Side-chain replacements in a minibinder against a Bacteroidota sigma-70 factor

The site on this RNA polymerase sigma-70 factor from Bacteroidota posed a problem of mixed chemistry. Its helices interleaved aromatic and aliphatic side chains with charged ones, so a 71-residue minibinder had to cover nonpolar surface without stranding polar groups away from water. All structures and binding effects described here were computed, and none was measured.

Target sequence: MTKSDRNKNVCHEKVFNELFKSLSKDLYNFLYYKYGENNNPEDVVQVAFEKLWKNCKMVVPDKAKSFIYTVANNEMLNSISRKKTALNYSIQKPKDHSIESPEYLLEEKEYHERLKKAIEELTEEQRVTFLLNRVDGKKHQEIADLLGISKKTVEKRIYTTLKILRKKVETDKI

Starting binder sequence: MSLLDLFKKIMPDFDFSPEESKLLQSFLIGLPDYTDEKIEKNQKRFRKKMKKIRKKRGGKGEDDEEEEEEQ

Modelled complex:
């Protein structure tokens, strides 16, 4: 009846190291997809695990993942707040190089820029959910568990995001 | 090759060839039903095709990579 006592917190180095190995890359990708590169996701990952270690007596292994994601997200929001006066916008690439060449060539460049811009214009929730699925290859249930939402919400969000992206990139091809 | 690396290229600079851009676009938003059963297979196909395109652009011939036929 004390088997649950063996894993009552994450202060054991082996448990902590396994959490770091299993979660650190996914946490980085989550932060990058949600907030972009400008807010140093690597540093935030490090801070989150340092806080997990400092609070390890209060965190059971089953709650460690949610603790780390919550701490990392809060640390990112604090970092953004501290930098708000130094950063004005995250999108800088004005497309001012429109040389009137053959229309086919210009059209392909425009589609690429539209895709990039469309992804950048998604909500944070849409972008992170979509990129976890397409880029990281995570399945719908895995994303649901990671984000703390229902599988149905993940599926609906991906469907909606695809509709938005197709509309912004090209005419719908039904 | 990680799609995150390609996404980082899109964010800071635009240097994909038209062929690469078309492949990336088709992979990300192509067919609407990237079901859970197909996501891993489609990622493998995308990486393989992107690798071939990259070899043609700047590969110095093949680096002795023999493709194994995937089932």
């Amino acid at each position: 009846m004390t088997k649950s006592d063996r894993n009552k917190n994450v202060c054991h180095e082996k448990v902590f190291n396994e959490l770091f190995k299993s979660l650190s890359k996914d946490l980085y990708n989550f932060l990058y997809y949600k907030y972009g590169e400008n807010n140093n996701p690597e540093d935030v990952v490090q801070v989150a695990f340092e806080k997990l270690w400092k609070n390890c007596k209060m965190v059971v292994p089953d709650k460690a993942k949610s603790f780390i994601y919550t701490v990392a997200n809060n640390e990112m929001l604090n970092s953004i707040s501290r930098k708000k006066t130094a950063l004005n916008y995250s999108i800088q690439k004005p497309k001012d190089h429109s040389i009137e060449s053959p229309e086919y060539l210009l059209e392909e460049k425009e589609y690429h820029e539209r895709l990039k811009k469309a992804i950048e214009e998604l909500t944070e929730e849409q972008r992170v959910t979509f990129l976890l699925n397409r880029v990281d290859g995570k399945k719908h249930q895995e994303i649901a568990d990671l984000l703390g939402i229902s599988k149905k919400t993940v599926e609906k969000r991906i469907y909606t995001t695809l509709k938005i992206l197709r509309k912004k990139v090209e005419t719908d091809k039904i | 090759m990680s799609l995150l690396d390609l996404f980082k290229k899109i964010m800071p600079d635009f240097d994909f060839s038209p062929e690469e851009s078309k492949l990336l676009q088709s992979f990300l938003i192509g067919l609407p039903d990237y079901t859970d059963e197909k996501i891993e297979k489609n990622q493998k196909r995308f990486r393989k095709k992107m690798k071939k395109i990259r070899k043609k652009r700047g590969g110095k011939g093949e680096d002795d990579e023999e493709e194994e036929e995937e089932q």

Every replacement was made in the binder, and each variant was built from and compared with the best design so far.

1. With Leu3Gln and Ile10Met, the binder's engagement was predicted to be impaired. In the first helix, Leu3 had rested on target Val135, while Ile10 only grazed target His112. The variant could not be placed reliably. An amide facing valine may have suited the site poorly, though neither replacement was tested alone. The starting design stayed.

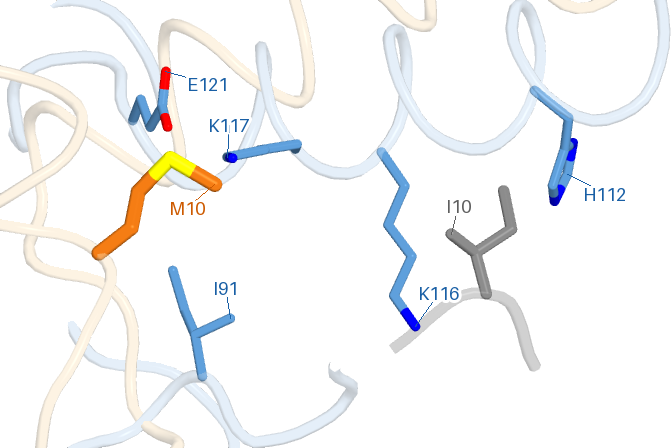
Ile10Met overlaid on the earlier pose near target His112 and Lys116, with the old side chain gray, the new one orange and target residues blue. These views use one predicted model apiece and draw its polar contacts as dashes; some don't hold up in repeat predictions, and the text doesn't count them.

2. Adding Lys8His and Tyr34Ser was expected to weaken binding. Lys8 had hydrogen-bonded to target Tyr28 and lain against Tyr32, and binder loop residue Tyr34 had leaned on target Arg134. The shorter side chains perhaps could not reach these partners, but no trustworthy pose emerged to show it. The pair was dropped.

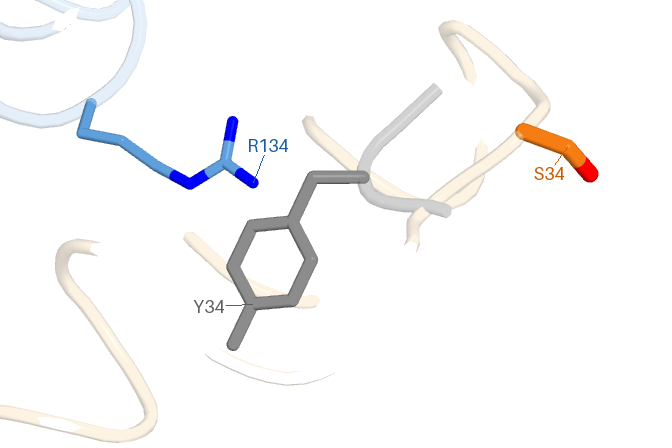
Tyr34Ser overlaid on the earlier pose beside target Arg134.

3. The complex with the Phe14Gln and Ile29Glu variant was modelled as less tight. Loop residue Phe14 had touched target His112, and Ile29, in the second helix, had nestled among target Leu162, Leu165, Arg166 and Val169. The new pose was uncertain, but a carboxylate in that largely nonpolar patch would plausibly be costly. Neither replacement was kept.

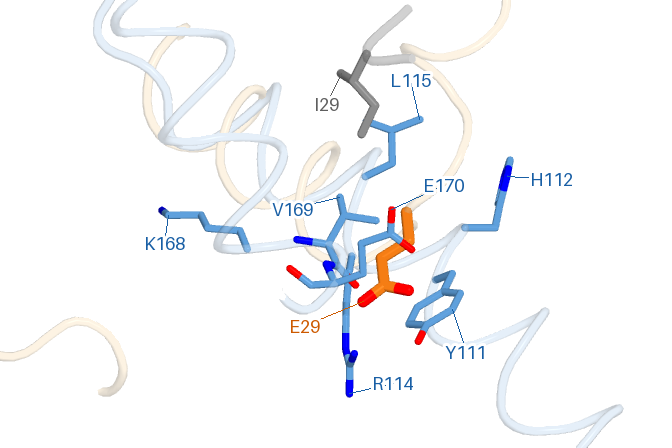
Ile29Glu overlaid on the earlier pose near target Leu115 and Val169.

4. The Leu31Pro and Gln43Arg variant's predicted engagement intensified. Loop position 31 gave up a backbone hydrogen bond to target Arg166. In the third helix, Gln43 had bonded to the backbone of target Arg134 and Val135. Arg43 kept the Val135 bond and also lay along Asp136 and Gly137, where a long, positive side chain may have suited the nearby acid. Both replacements went forward.

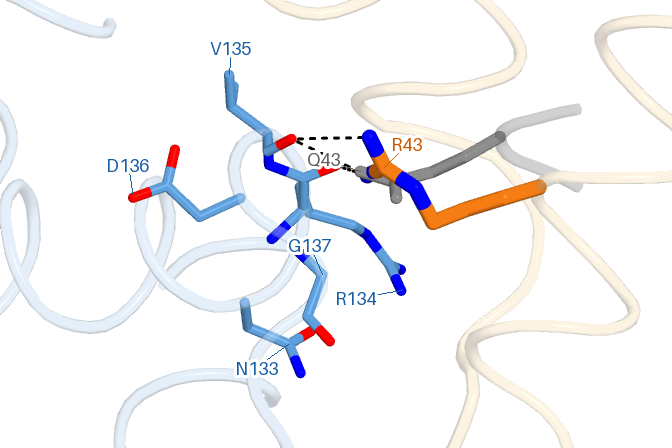
Gln43Arg with target Arg134, Val135, Asp136 and Gly137.

5. Upon Ile10Ser and Tyr34Trp, the complex was predicted to form far less readily. Ile10 had held no persistent contact, and Tyr34 had by then settled against target Tyr159. No dependable pose resulted. The larger indole may have fitted badly, or serine may have weakened the first helix. The pair was discarded.

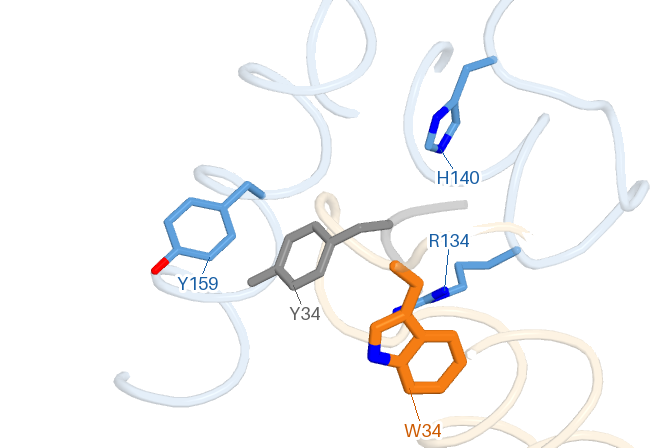
Tyr34Trp overlaid on the earlier pose near target Arg134, His140 and Tyr159.

6. With Ile29Phe and Arg43Asn, engagement was expected to be severely impaired. Ile29 had occupied its nonpolar patch, which now included target Leu115, and Arg43 had reached the backbone of target Val135. The variant's placement was unreliable. A rigid ring may have crowded the patch, or asparagine may have fallen short. Variant 4 remained the best design so far.

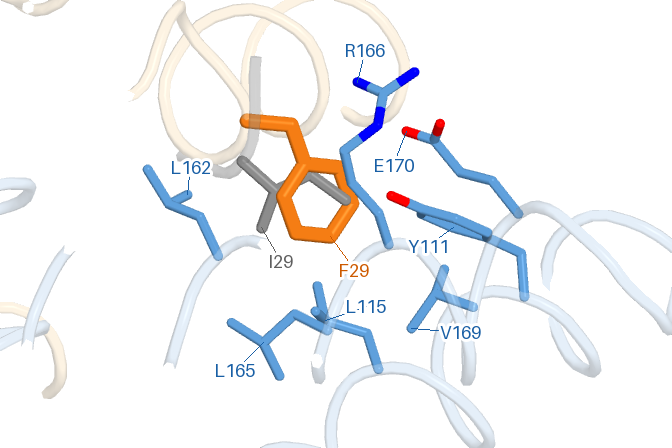
Ile29Phe among target Leu115, Leu162, Leu165, Arg166 and Val169.

7. Adding Leu4Asn and Lys9Phe was predicted to make binding much weaker. Neither original residue touched the target consistently in the best design so far, and the variant found no convincing pose, so contacts did not explain the loss. Both replacements were set aside.

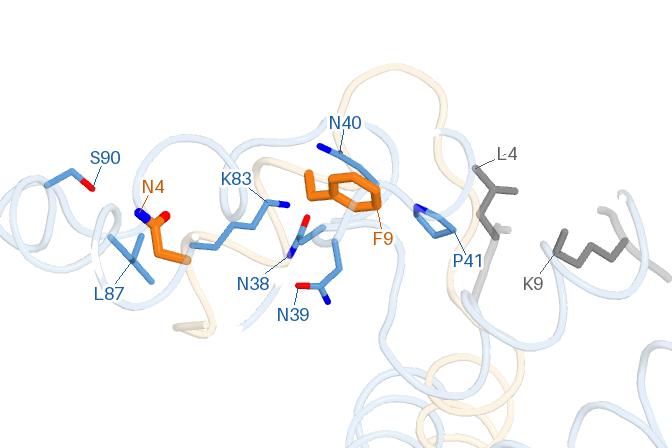
Leu4Asn and Lys9Phe overlaid on the earlier pose near target Asn38, Asn39 and Leu87.

8. The complex with the Leu3Val and Leu4Phe variant was computed to be far tighter. Neither leucine had been making a steady contact. Val3 now met target Val135, and Phe4 sat among target Tyr28, Asn29, Tyr32, Tyr33 and Val135. A phenyl ring in this tyrosine cluster plausibly anchored the first helix, although valine's share could not be separated. Both were retained.

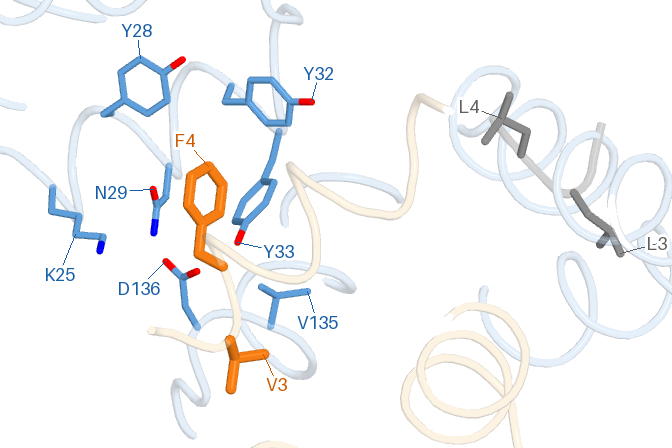
Leu3Val and Leu4Phe with target Tyr28, Tyr32, Tyr33 and Val135, the old binder overlaid on the new pose.

9. The Asp5Lys and Pro12Arg variant's predicted engagement faded sharply. In the first helix, Asp5 had formed a salt bridge with target Lys25, and the Pro12 backbone had bonded to target Lys116. No reliable pose remained. Reversing the charge at position 5 could have turned attraction into repulsion. The pair was not kept.

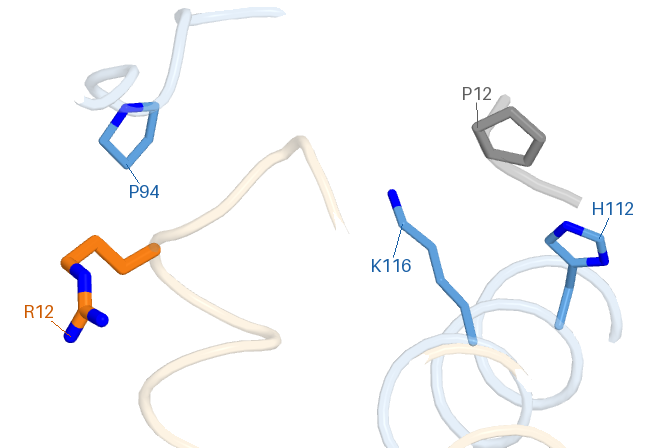
Pro12Arg overlaid on the earlier pose near target His112 and Lys116.

10. Upon Ile10Phe and Gln25Ile, the complex was expected to form more readily. Phe10 preserved the backbone hydrogen bond to target His112 and added packing against His112 and Leu115. In the second helix, Ile25 surrendered glutamine's bond to target Glu108 but stayed on Tyr111 and Leu115. Binder Phe7 also gained target Ile119, while binder Phe16 left His112. Better nonpolar cover around Leu115 probably outweighed the losses, and both replacements were adopted.

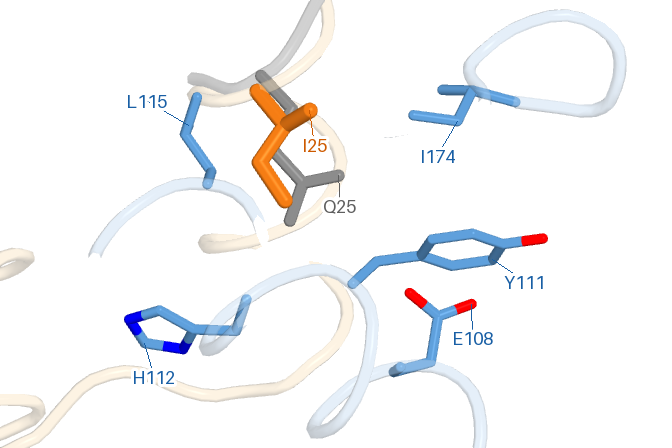
Gln25Ile with target Glu108, Tyr111, His112 and Leu115.

11. With Pro32Ala and Lys56Ala, engagement was predicted to be impaired. Neither loop position 32 nor third-helix position 56 held a lasting contact before or after, so the interface offered no explanation. Variant 10 remained the best design so far.

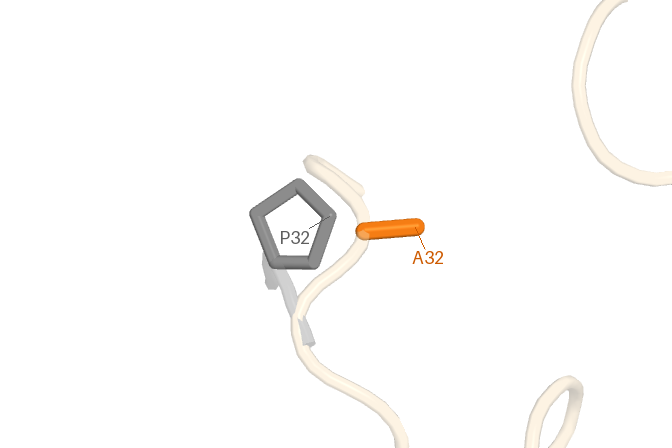
Pro32Ala, with no target residue close enough to be drawn.

12. Adding Lys8Asn and Arg43Tyr was expected to weaken binding greatly. Lys8 had engaged target Tyr28 and Tyr32 and formed a salt bridge with Glu37, while binder Arg43 lay along target Val135 to Gly137. The variant's pose was doubtful. Both replacements removed a flexible cation near a target acid, a possible cause, and both were dropped.

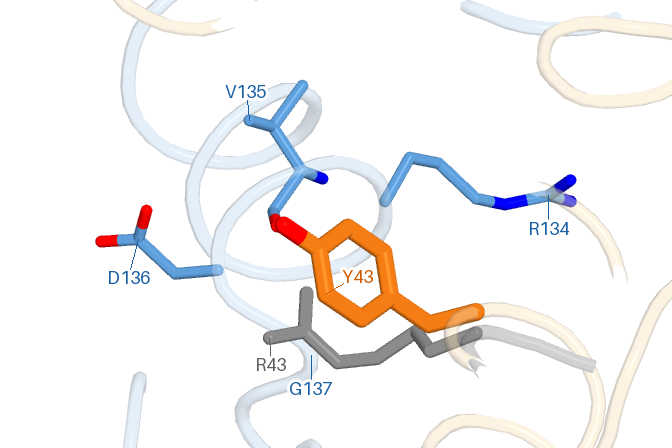
Arg43Tyr beside target Arg134, Val135, Asp136 and Gly137.

13. The complex with the Ser26Tyr and Gly30Ala variant was modelled as far less tight. Ser26, in the second helix, had lacked a steady partner, and loop residue Gly30 had bonded through its backbone to target Arg166. With no credible new pose, the cause stayed unclear. Neither replacement went forward.

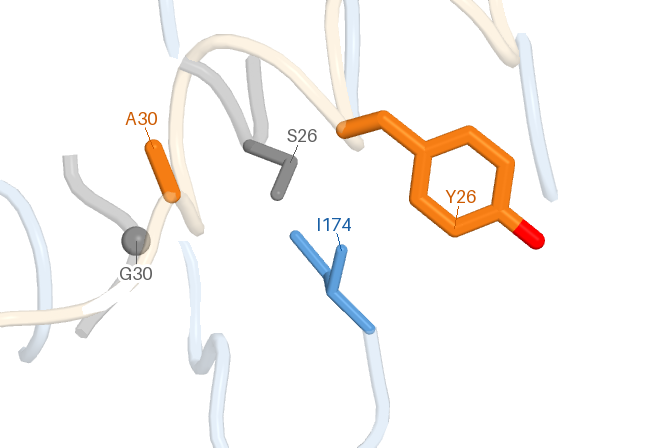
Ser26Tyr and Gly30Ala overlaid on the earlier pose near target Ile174.

14. The Pro12Arg and Gly30Leu variant's predicted engagement strengthened. Pro12 had only brushed target Lys116, whereas Arg12 formed a salt bridge with target Glu37. Leu30 kept the backbone bond to target Arg166 and added packing on Thr171. Both were kept. In hindsight, Asp5Lys and Ser26Tyr became the likelier liabilities in variants 9 and 13, although the backgrounds differed.

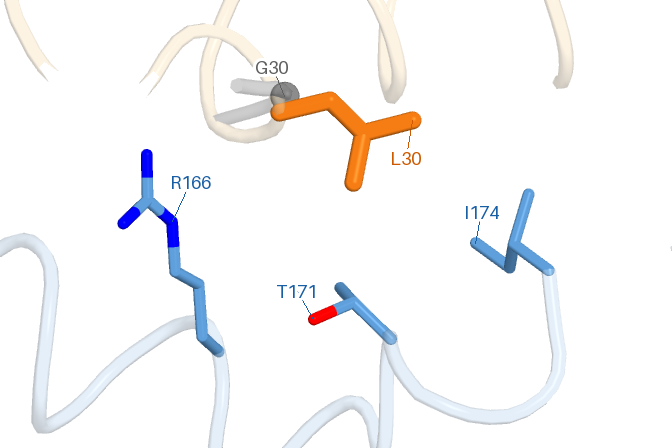
Gly30Leu with target Arg166, Thr171 and Ile174.

15. Upon Ile25Met and Asp36Tyr, the complex was predicted to form much less readily. Ile25 had covered target Tyr111 and Leu115. Asp36, in the third helix, had lain against target Lys139 and His140 and bonded to the His140 backbone. The variant could not be positioned with confidence. Losing a small acid beside lysine may have mattered, as may methionine's flexibility. The pair was discarded.

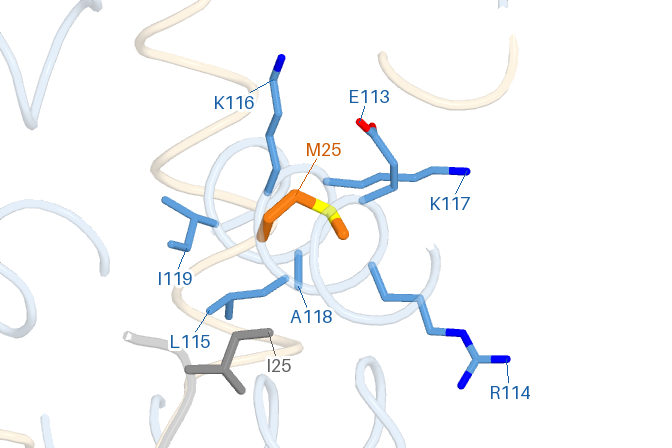
Ile25Met overlaid on the earlier pose near target Leu115, Lys116 and Ile119.

16. With Phe27Tyr, Pro32Ala and Glu70Ala, engagement was expected to be enhanced. Phe27, in the second helix, had scarcely reached target Arg134. Tyr27 lay against it and bonded to its backbone, presumably through the added hydroxyl. Pro32 had skimmed target Arg166, whereas Ala32 met Ile158 and Tyr159. Position 70 stayed uninvolved. The loop seemed to shift: the backbone of binder residues 30 and 31 bonded to target Arg134, and binder Ile29 left its nonpolar patch. All were carried forward, though variant 11 suggested that alanine's value at position 32 depended on context.

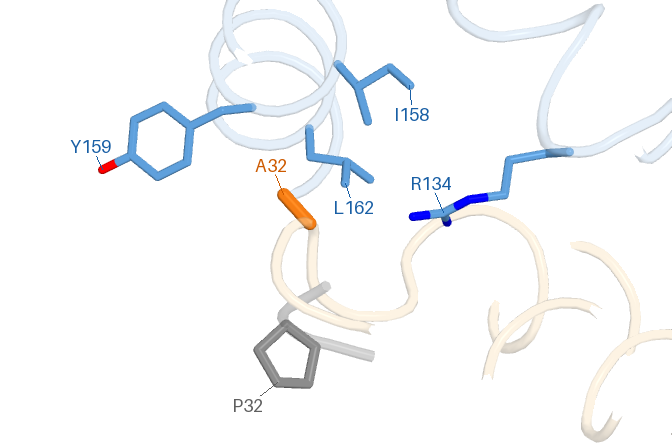
Pro32Ala with target Arg134, Ile158, Tyr159 and Leu162, the old binder overlaid on the new pose.

17. Adding Phe7Val and Leu30Asn was predicted to make binding far weaker. In the first helix, Phe7 had spanned target Tyr32, Tyr33, Ile119, Leu131 and Val135, while Val7 reached only Val135. Asn30 retained the backbone bond to target Arg134, though neighboring loop contacts changed. An underfilled hydrophobic pocket was the likelier cause, and neither replacement was kept.

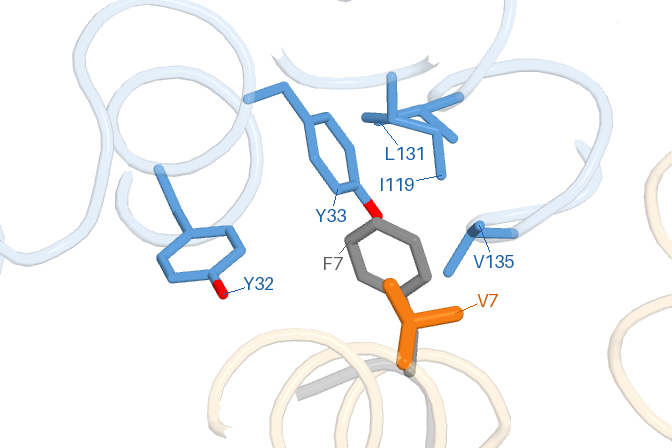
Phe7Val with target Tyr32, Tyr33, Ile119, Leu131 and Val135.

18. The complex with the Phe10Tyr and Ile39Leu variant was computed to be less tight. Tyr10 gained a bond to the backbone of target His112 but lost packing on Lys116. In the third helix, Leu39 touched target Arg134 as isoleucine had. Elsewhere, binder Ile25 lost target Tyr111, and binder Asp36 lost its bond to target His140. The new bonding apparently did not repay these shifts, and the pair was dropped.

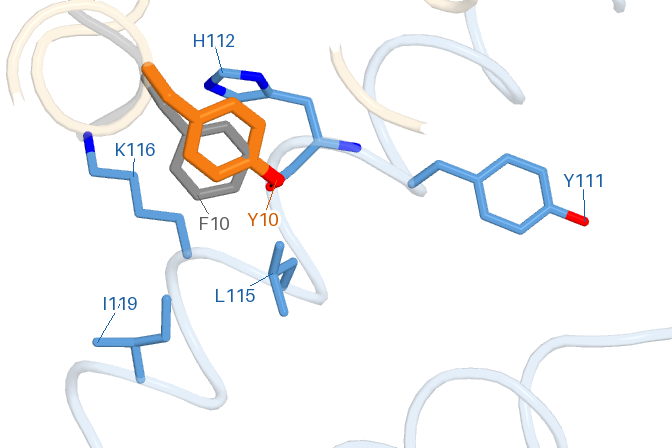
Phe10Tyr with target Tyr111, His112, Leu115 and Lys116.

Variant 16 was the best overall, with a confidently modelled interface and far stronger predicted binding than the starting design.

Final binder sequence: MSVFDLFKKFMRDFDFSPEESKLLISYLILPADYTDEKIEKNRKRFRKKMKKIRKKRGGKGEDDEEEEEAQ

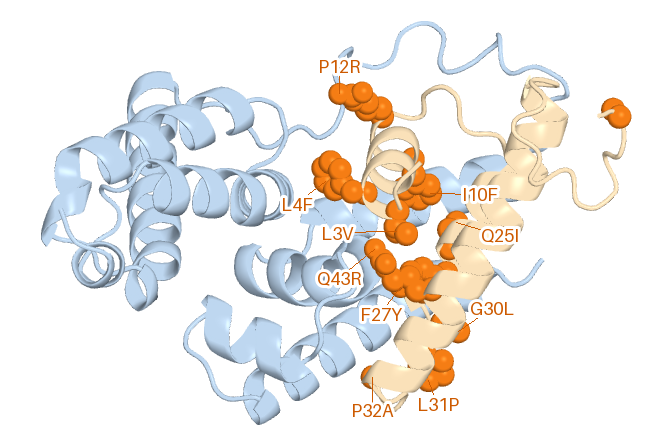
The final complex, with the target pale blue, the binder pale orange and side chains that differ from the start as orange spheres.

The predictions favored a hydrophobic face on the binder's first helix: Val3 on target Val135, Phe4 in the tyrosine cluster, Phe7 reaching target Ile119 and Leu131, and Phe10 joining Ile25 over target Leu115. Around it they favored long cations at binder positions 8, 12 and 43, near target Tyr28, Glu37 and the Val135 backbone respectively, and Asp36 beside target Lys139 and His140. Target Arg134 was best met by binder Tyr27, Ile39 and the backbone of the loop, with small Ala32 against target Ile158 and Tyr159.

They disfavored variants with polar residues at binder positions 3, 4 or 10, a smaller side chain at 7, a reversed charge at 5, or substitutes for Lys8, Ile29, Tyr34, Asp36 and Arg43. Because replacements always came in groups, each of these preferences remained an inference.